Mutations in a minibinder against a surface-adhesin protein E-like domain

The starting design was an 88-residue minibinder modelled against an exposed strand of its target, the surface-adhesin protein E-like domain-containing protein from Allocoleopsis franciscana.

Target sequence: MFFASLMTALPALAENWVLVTRDEQGTDYYIDTESVQGSNGTYLFWRMAVRAKPDEMGIVAEKTFVSMSCPLQGWRRKAVARFNAQSELVNREEFGENEPLQFFMDGTVGQRLWKFVCR

Starting design: MERFYLDFKNNKVRDDDGNSYTLKKVGGKVKLFDENDQEVPFDASQFTLSDPAVIAALGLDDKVEITFEDDGISISDKDGKILIWVEI

The two are predicted to dock like this:
């Protein structure tokens, strides 16, 4: 029965949202540092974008699970969840092997998130 | 026609003469600027990928199509499958 007691010591929902950067439109970008897993320059983690104002669809927050390649300076989306101003889930998507690799140019939010995880 | 070589990692575009350019999103459109921050007209067919690590890692030996979108650049295979998206 010792396996059951160890399972209760490892909560699945530990989160630590760290503000990494803000863009010129006032959108805040966070990384959940407790979600970061991986090695050898490839990391899986949750990131979140929180808008200053809702977009045209009423979305304020977007959480995205990504697989980041530090050598390539790029990531693939694996899942996204979008929330309105009342923190209600509006929609959710999961992505497979056909999801394109996303690169980010110097000076972008993507590069600043990459520096946080990879440097 | 001048050819442009896109280096995603460094946000740099070079021509055959070694001149440097930058892609920027201006007014919701992707535009090309020279070292003096002057807009340079271009056609998508002038662009080629130049990052050997990206080409090798993704196996981009086949012809790819580069399309300039309102919010970025898509790079597709011959069947129209988007292989790479570049956020600008």
């Amino acid at each position: 029965m010792f396996f059951a007691s160890l399972m209760t010591a490892l909560p699945a929902l530990a989160e630590n949202w760290v503000l990494v950067t803000r863009d010129e439109q006032g959108t805040d970008y966070y990384i959940d540092t407790e979600s970061v897993q991986g090695s050898n320059g490839t990391y899986l983690f949750w990131r979140m974008a929180v808008r200053a104002k809702p977009d045209e669809m009423g979305i304020v927050a977007e959480k995205t699970f990504v697989s980041m390649s530090c050598p390539l300076q790029g990531w693939r989306r694996k899942a996204v969840a979008r929330f309105n101003a009342q923190s209600e889930l509006v929609n959710r998507e999961e992505f497979g092997e056909n999801e394109p690799l996303q690169f980010f140019m110097d000076g972008t939010v993507g590069q600043r998130l990459w520096k946080f995880v990879c440097r | 026609m001048e050819r442009f070589y896109l280096d995603f990692k460094n946000n740099k575009v070079r021509d055959d003469d070694g001149n440097s350019y930058t892609l920027k999103k201006v007014g919701g459109k992707v535009k090309l600027f020279d070292e003096n921050d002057q807009e340079v007209p271009f056609d998508a067919s002038q662009f080629t990928l130049s990052d050997p690590a990206v080409i090798a890692a993704l196996g981009l030996d086949d012809k790819v199509e580069i399309t300039f979108e309102d919010d970025g650049i898509s790079i597709s295979d011959k069947d129209g499958k988007i292989l790479i998206w570049v956020e600008i």

The binder's last strand paired with the target's, with backbone hydrogen bonds from binder L83, W85 and E87 to target L101 and F103. Binder F8, V54, I84 and V86 gathered around target F103, while binder A57 and L58 rested on target L72 and L101, respectively. Every structure and outcome here was computed, and none was measured. Each trial was compared with the reference, the best design up to that point.

Trial 1. L6→Q changed a leucine in the binder's first strand that only grazed target M105. The design came out behind in the prediction, with no reliable pose. So light a contact hardly explains this; the polar glutamine may have disturbed the binder's own packing.

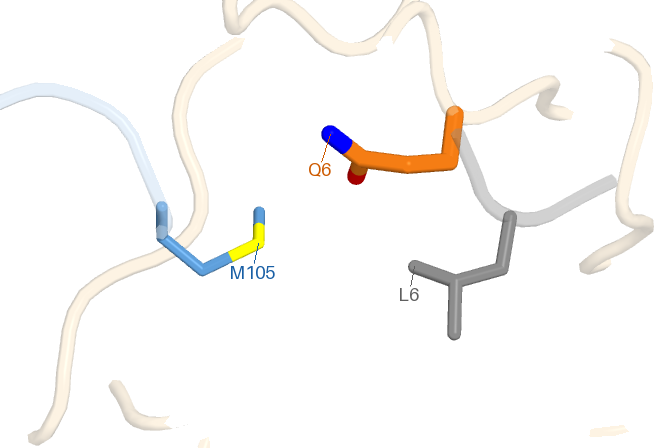
L6→Q near target M105, with the old side chain in gray, the new one in orange and the target in blue. Only one of the repeated predictions is pictured each time, with dashes for its possible hydrogen bonds; the text counts only contacts that most of the models share.

Trial 2. L6→Y/A53→M replaced the same leucine and a binder helix alanine that brushed target L72. The prediction put the pair behind the reference and could not place the binder confidently. Both side chains grew, so crowding was plausible, but neither could be singled out.

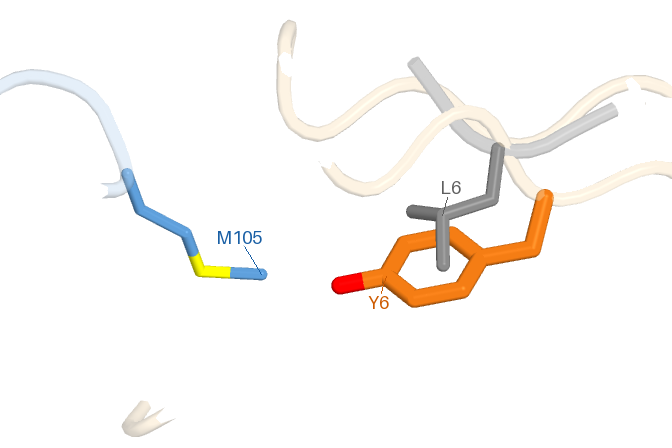
L6→Y beside target M105.

Trial 3. E65→N removed a charge from the binder's fifth strand, where the glutamate had no stable contact with the target. It came out level in the prediction. The asparagine made none either, suggesting that this position mattered little to the interface.

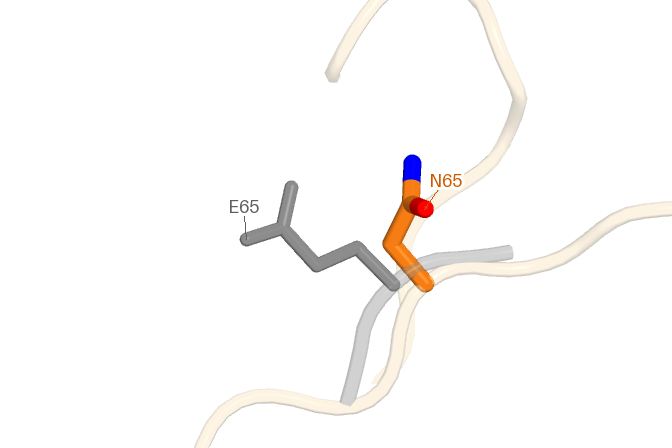
E65→N, with no target residue near enough to draw.

Trial 4. V86→K altered a valine in the binder's pairing strand that lay against target F103 and M105. This mutation fell behind in the prediction, and the pose became uncertain. A charged lysine probably fitted poorly against those two hydrophobic side chains.

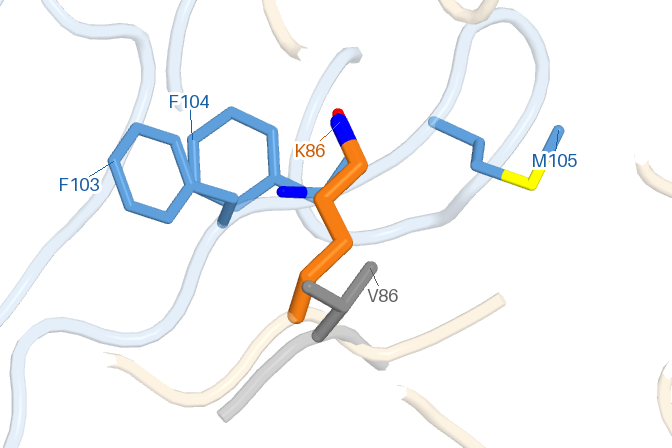
V86→K with target F103, F104 and M105.

Trial 5. K81→F replaced a binder loop lysine that touched and hydrogen-bonded to target N98. The design finished behind in the prediction, without a dependable pose. A phenylalanine side chain cannot make that kind of bond, so the loss of a polar partner for target N98 was a likely cause.

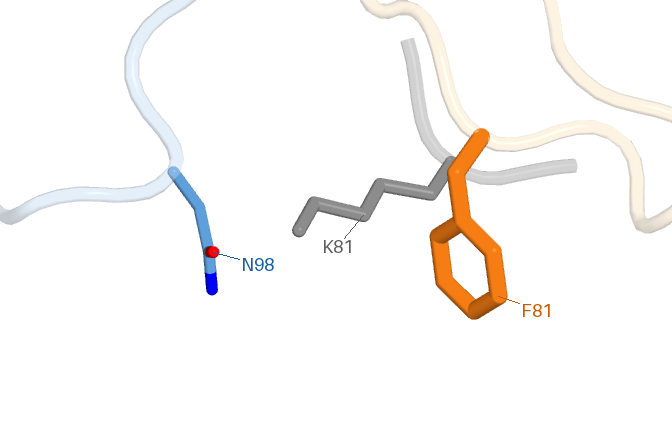
K81→F beside target N98.

Trial 6. K9→L/I82→E changed two binder loop residues: the lysine skimmed target P71, Q73 and D106, and the isoleucine rested on target P100. The prediction placed the pair about even with the reference. Binder L9 settled against target L72, Q73 and F103, and binder E82 kept the proline contact. The mutations could have been individually neutral or could have offset each other.

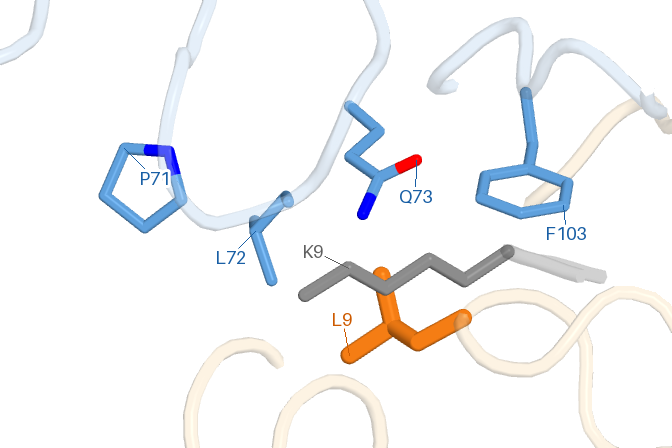
K9→L with target P71, L72, Q73 and F103.

Trial 7. V54→T/E87→Q changed a binder helix valine lying on target F103 and a glutamate whose backbone bonded to that same residue. Together they came out behind in the prediction, and no convincing pose emerged. A hydroxyl beside the aromatic ring or the loss of the charge might have been responsible.

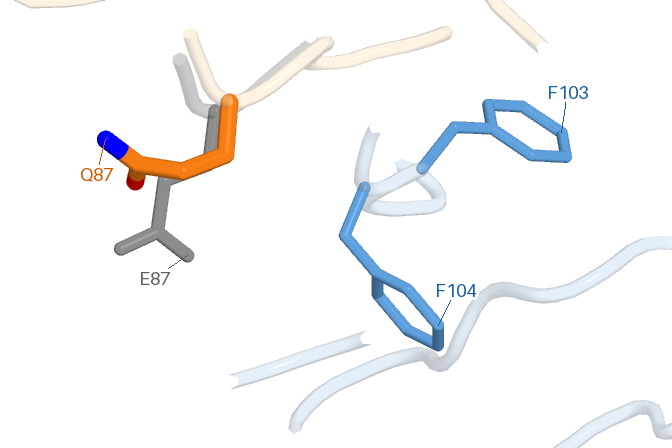
E87→Q near target F103 and F104.

Trial 8. N10→H/L83→K replaced a binder asparagine that just reached target D106 and a leucine paired through its backbone with target L101. The result was roughly a tie in the prediction. Both new residues kept those contacts, although the backbone bond from binder E87 to target F103 disappeared. The pairing at binder position 83 apparently did not require leucine.

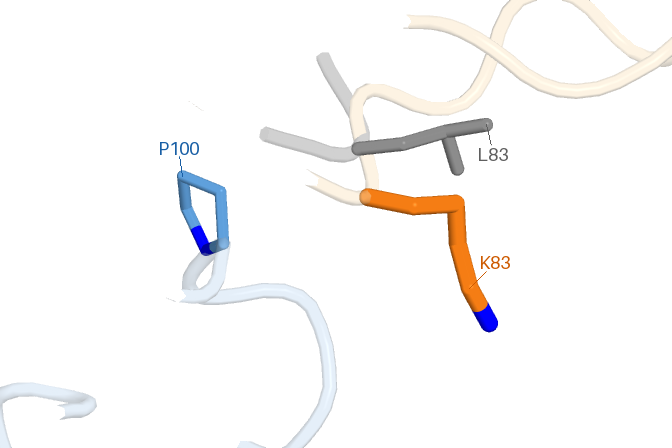
L83→K near target P100.

Trial 9. A53→N put a polar side chain where the binder's alanine had lightly touched target L72. The design held level in the prediction. The asparagine had no persistent target contact, so the original touch was probably dispensable.

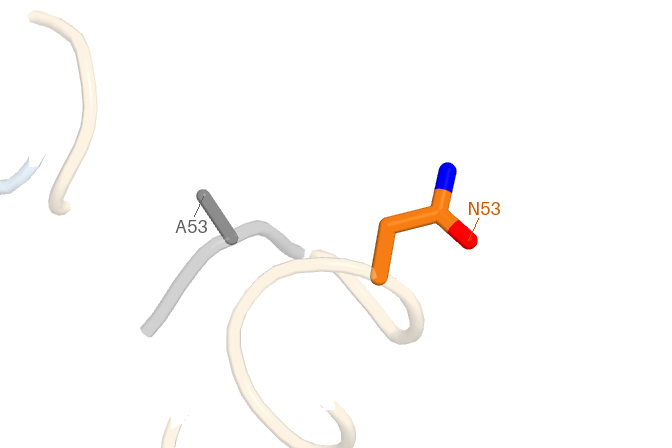
A53→N, with the old binder laid onto the new pose and no target residue near enough to draw.

Trial 10. L83→R returned to the binder leucine paired with target L101. In the prediction it came out neither ahead nor behind. The pairing persisted, and the backbone of binder K9 gained a hydrogen bond to target Q73. As with lysine, the tolerance probably arose because binder position 83 worked through its main chain.

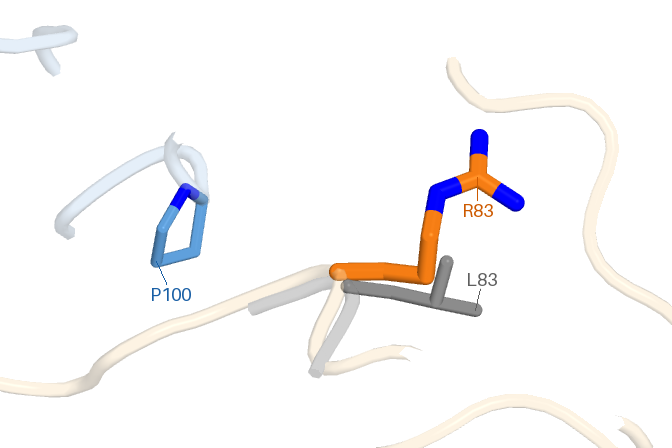
L83→R near target P100.

Trial 11. L6→Y, this time alone, replaced the binder leucine at the fringe of target M105. It landed behind in the prediction, with no trustworthy pose. Tyrosine was therefore sufficient for a setback like that of trial 2. Since glutamine also fared poorly, the position seemed to need leucine's shape and nonpolar character, perhaps to support the fold.

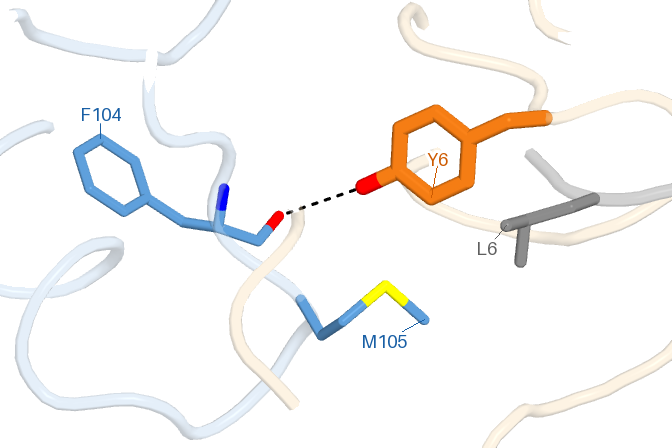
L6→Y with target F104 and M105.

Trial 12. F8→W/E87→S changed a binder phenylalanine resting on target F103 and the glutamate backbone-bonded to it. The pair trailed the reference in the prediction, and its placement was unreliable. Tryptophan may have crowded the target's ring, or serine may have been a poor substitute for glutamate; the trial could not separate these possibilities.

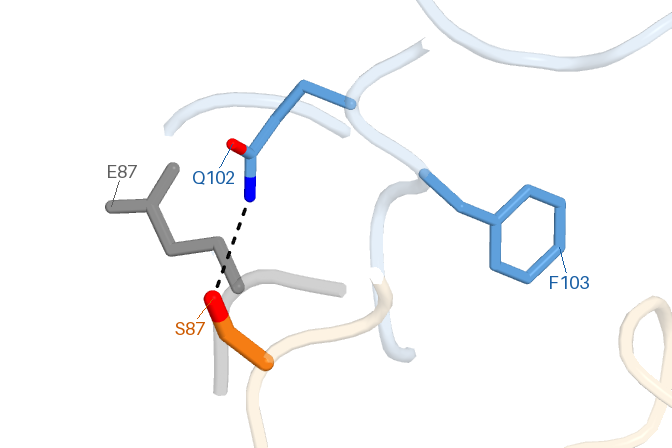
E87→S near target Q102 and F103.

Trial 13. N11→S/I88→V shortened a binder asparagine lying against target M105 and D106, and the terminal isoleucine, which grazed target M105 and T108. The design came out far ahead in the prediction and became the reference. Binder S11 hydrogen-bonded to both the side chain and backbone of target D106, and binder V88 rested on target M105. Binder E87 now lay against target F104 and hydrogen-bonded to the backbone of target V109 and G110. The smaller side chains may have allowed closer seating, though neither mutation was tested alone.

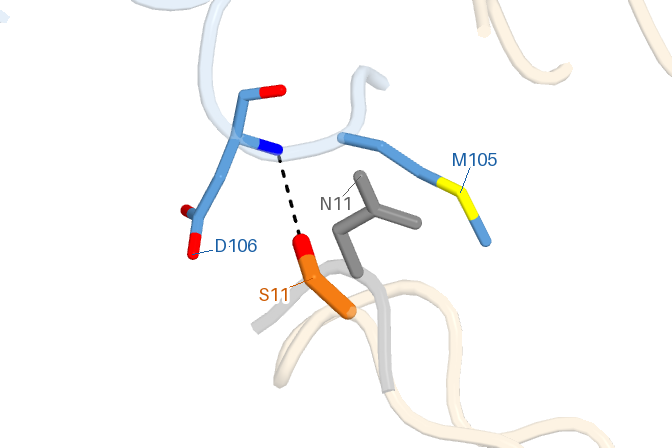
N11→S with target M105 and D106.

Trial 14. I82→E, added to the new reference, replaced the binder isoleucine on target P100. It moved ahead in the prediction and was carried forward. The glutamate kept the proline contact, while binder K12 gained a salt bridge with target D106 and the backbone of binder K9 bonded to target Q73. Binder S11 exchanged its bond to the backbone of target D106 for one to that of F104, and binder V88 lost its contact with target M105. These distant changes suggested a small shift in seating, which the local contact did not explain.

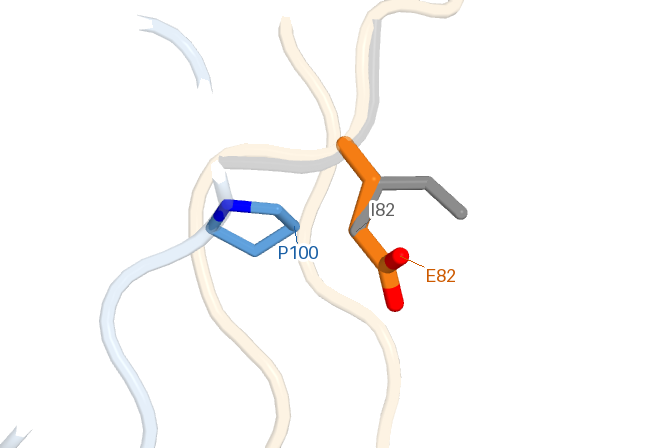
I82→E beside target P100.

Trial 15. E87→D shortened the binder glutamate, which by then paired with target F103 and M105, touched F104 and T108, and hydrogen-bonded to the backbone of V109 and G110. The prediction left it far behind. Only the strand pairing remained. Aspartate kept the charge but was one methylene shorter, so it probably could not reach the backbone NH groups at the start of the target's helix.

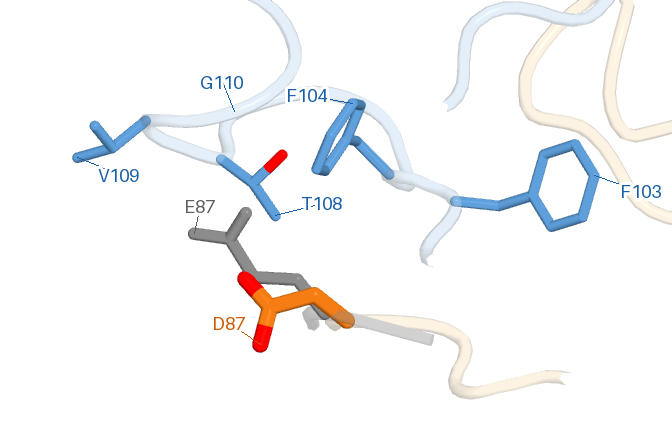
E87→D with target F103, F104, T108, V109 and G110.

Trial 16. K9→L replaced the binder lysine whose backbone bonded to target Q73. It came out behind in the prediction. The leucine touched target F103, but the Q73 bond and the salt bridge from binder K12 to target D106 were lost. Binder S11 switched back from the backbone of target F104 to that of D106. The new hydrophobic contact apparently did not repay these losses. This also suggested that the mutations in trial 6 had offset each other, though on a different reference.

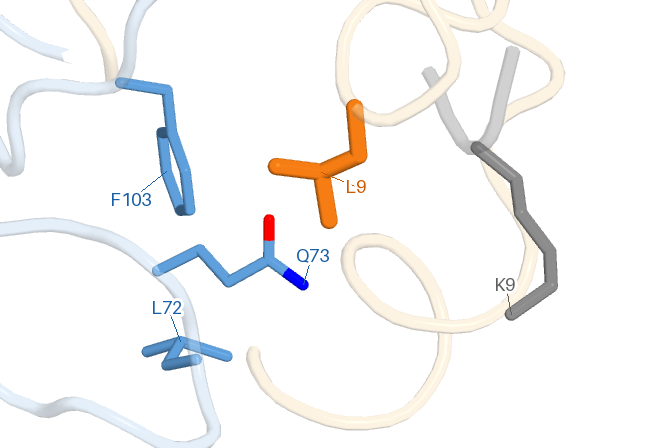
K9→L with target L72, Q73 and F103, the old binder laid onto the new pose.

The best design came from trial 14 and carried N11→S/I82→E/I88→V. It stood far ahead of the start in the prediction, with a confidently modelled interface.

Final design: MERFYLDFKNSKVRDDDGNSYTLKKVGGKVKLFDENDQEVPFDASQFTLSDPAVIAALGLDDKVEITFEDDGISISDKDGKELIWVEV

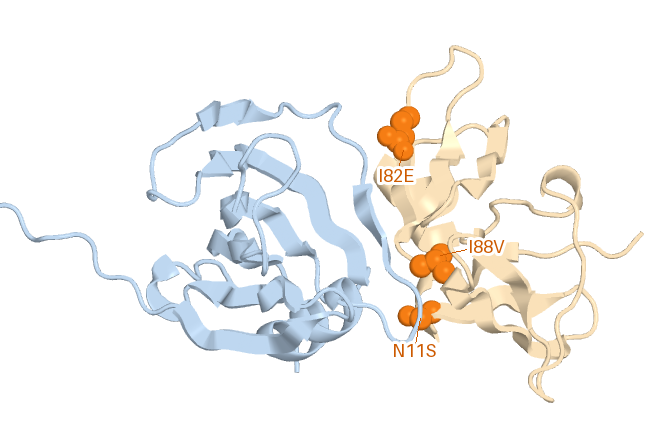
The final complex, with the target in pale blue, the binder in pale orange and the mutated side chains as orange spheres.

The predictions favored a binder strand paired with target L101, F103 and M105, surrounded by nonpolar side chains: binder F8, V54 and I84 on target F103, binder F8, L23 and V86 on target M105, and binder L58 on target L101. The clearest preference was for glutamate at binder position 87, long enough to reach the backbone of target V109 and G110. At the edges, the best model placed binder S11 and K12 at target D106, binder K9 at target Q73, binder K81 at target N98 and binder E82 at target P100, with valine ending the chain. Binder positions 53, 65 and 83 tolerated the polar replacements tried. The predictions disfavored aspartate at binder position 87, lysine at 86, phenylalanine at 81, leucine at 9 in the final design, and glutamine or tyrosine at 6.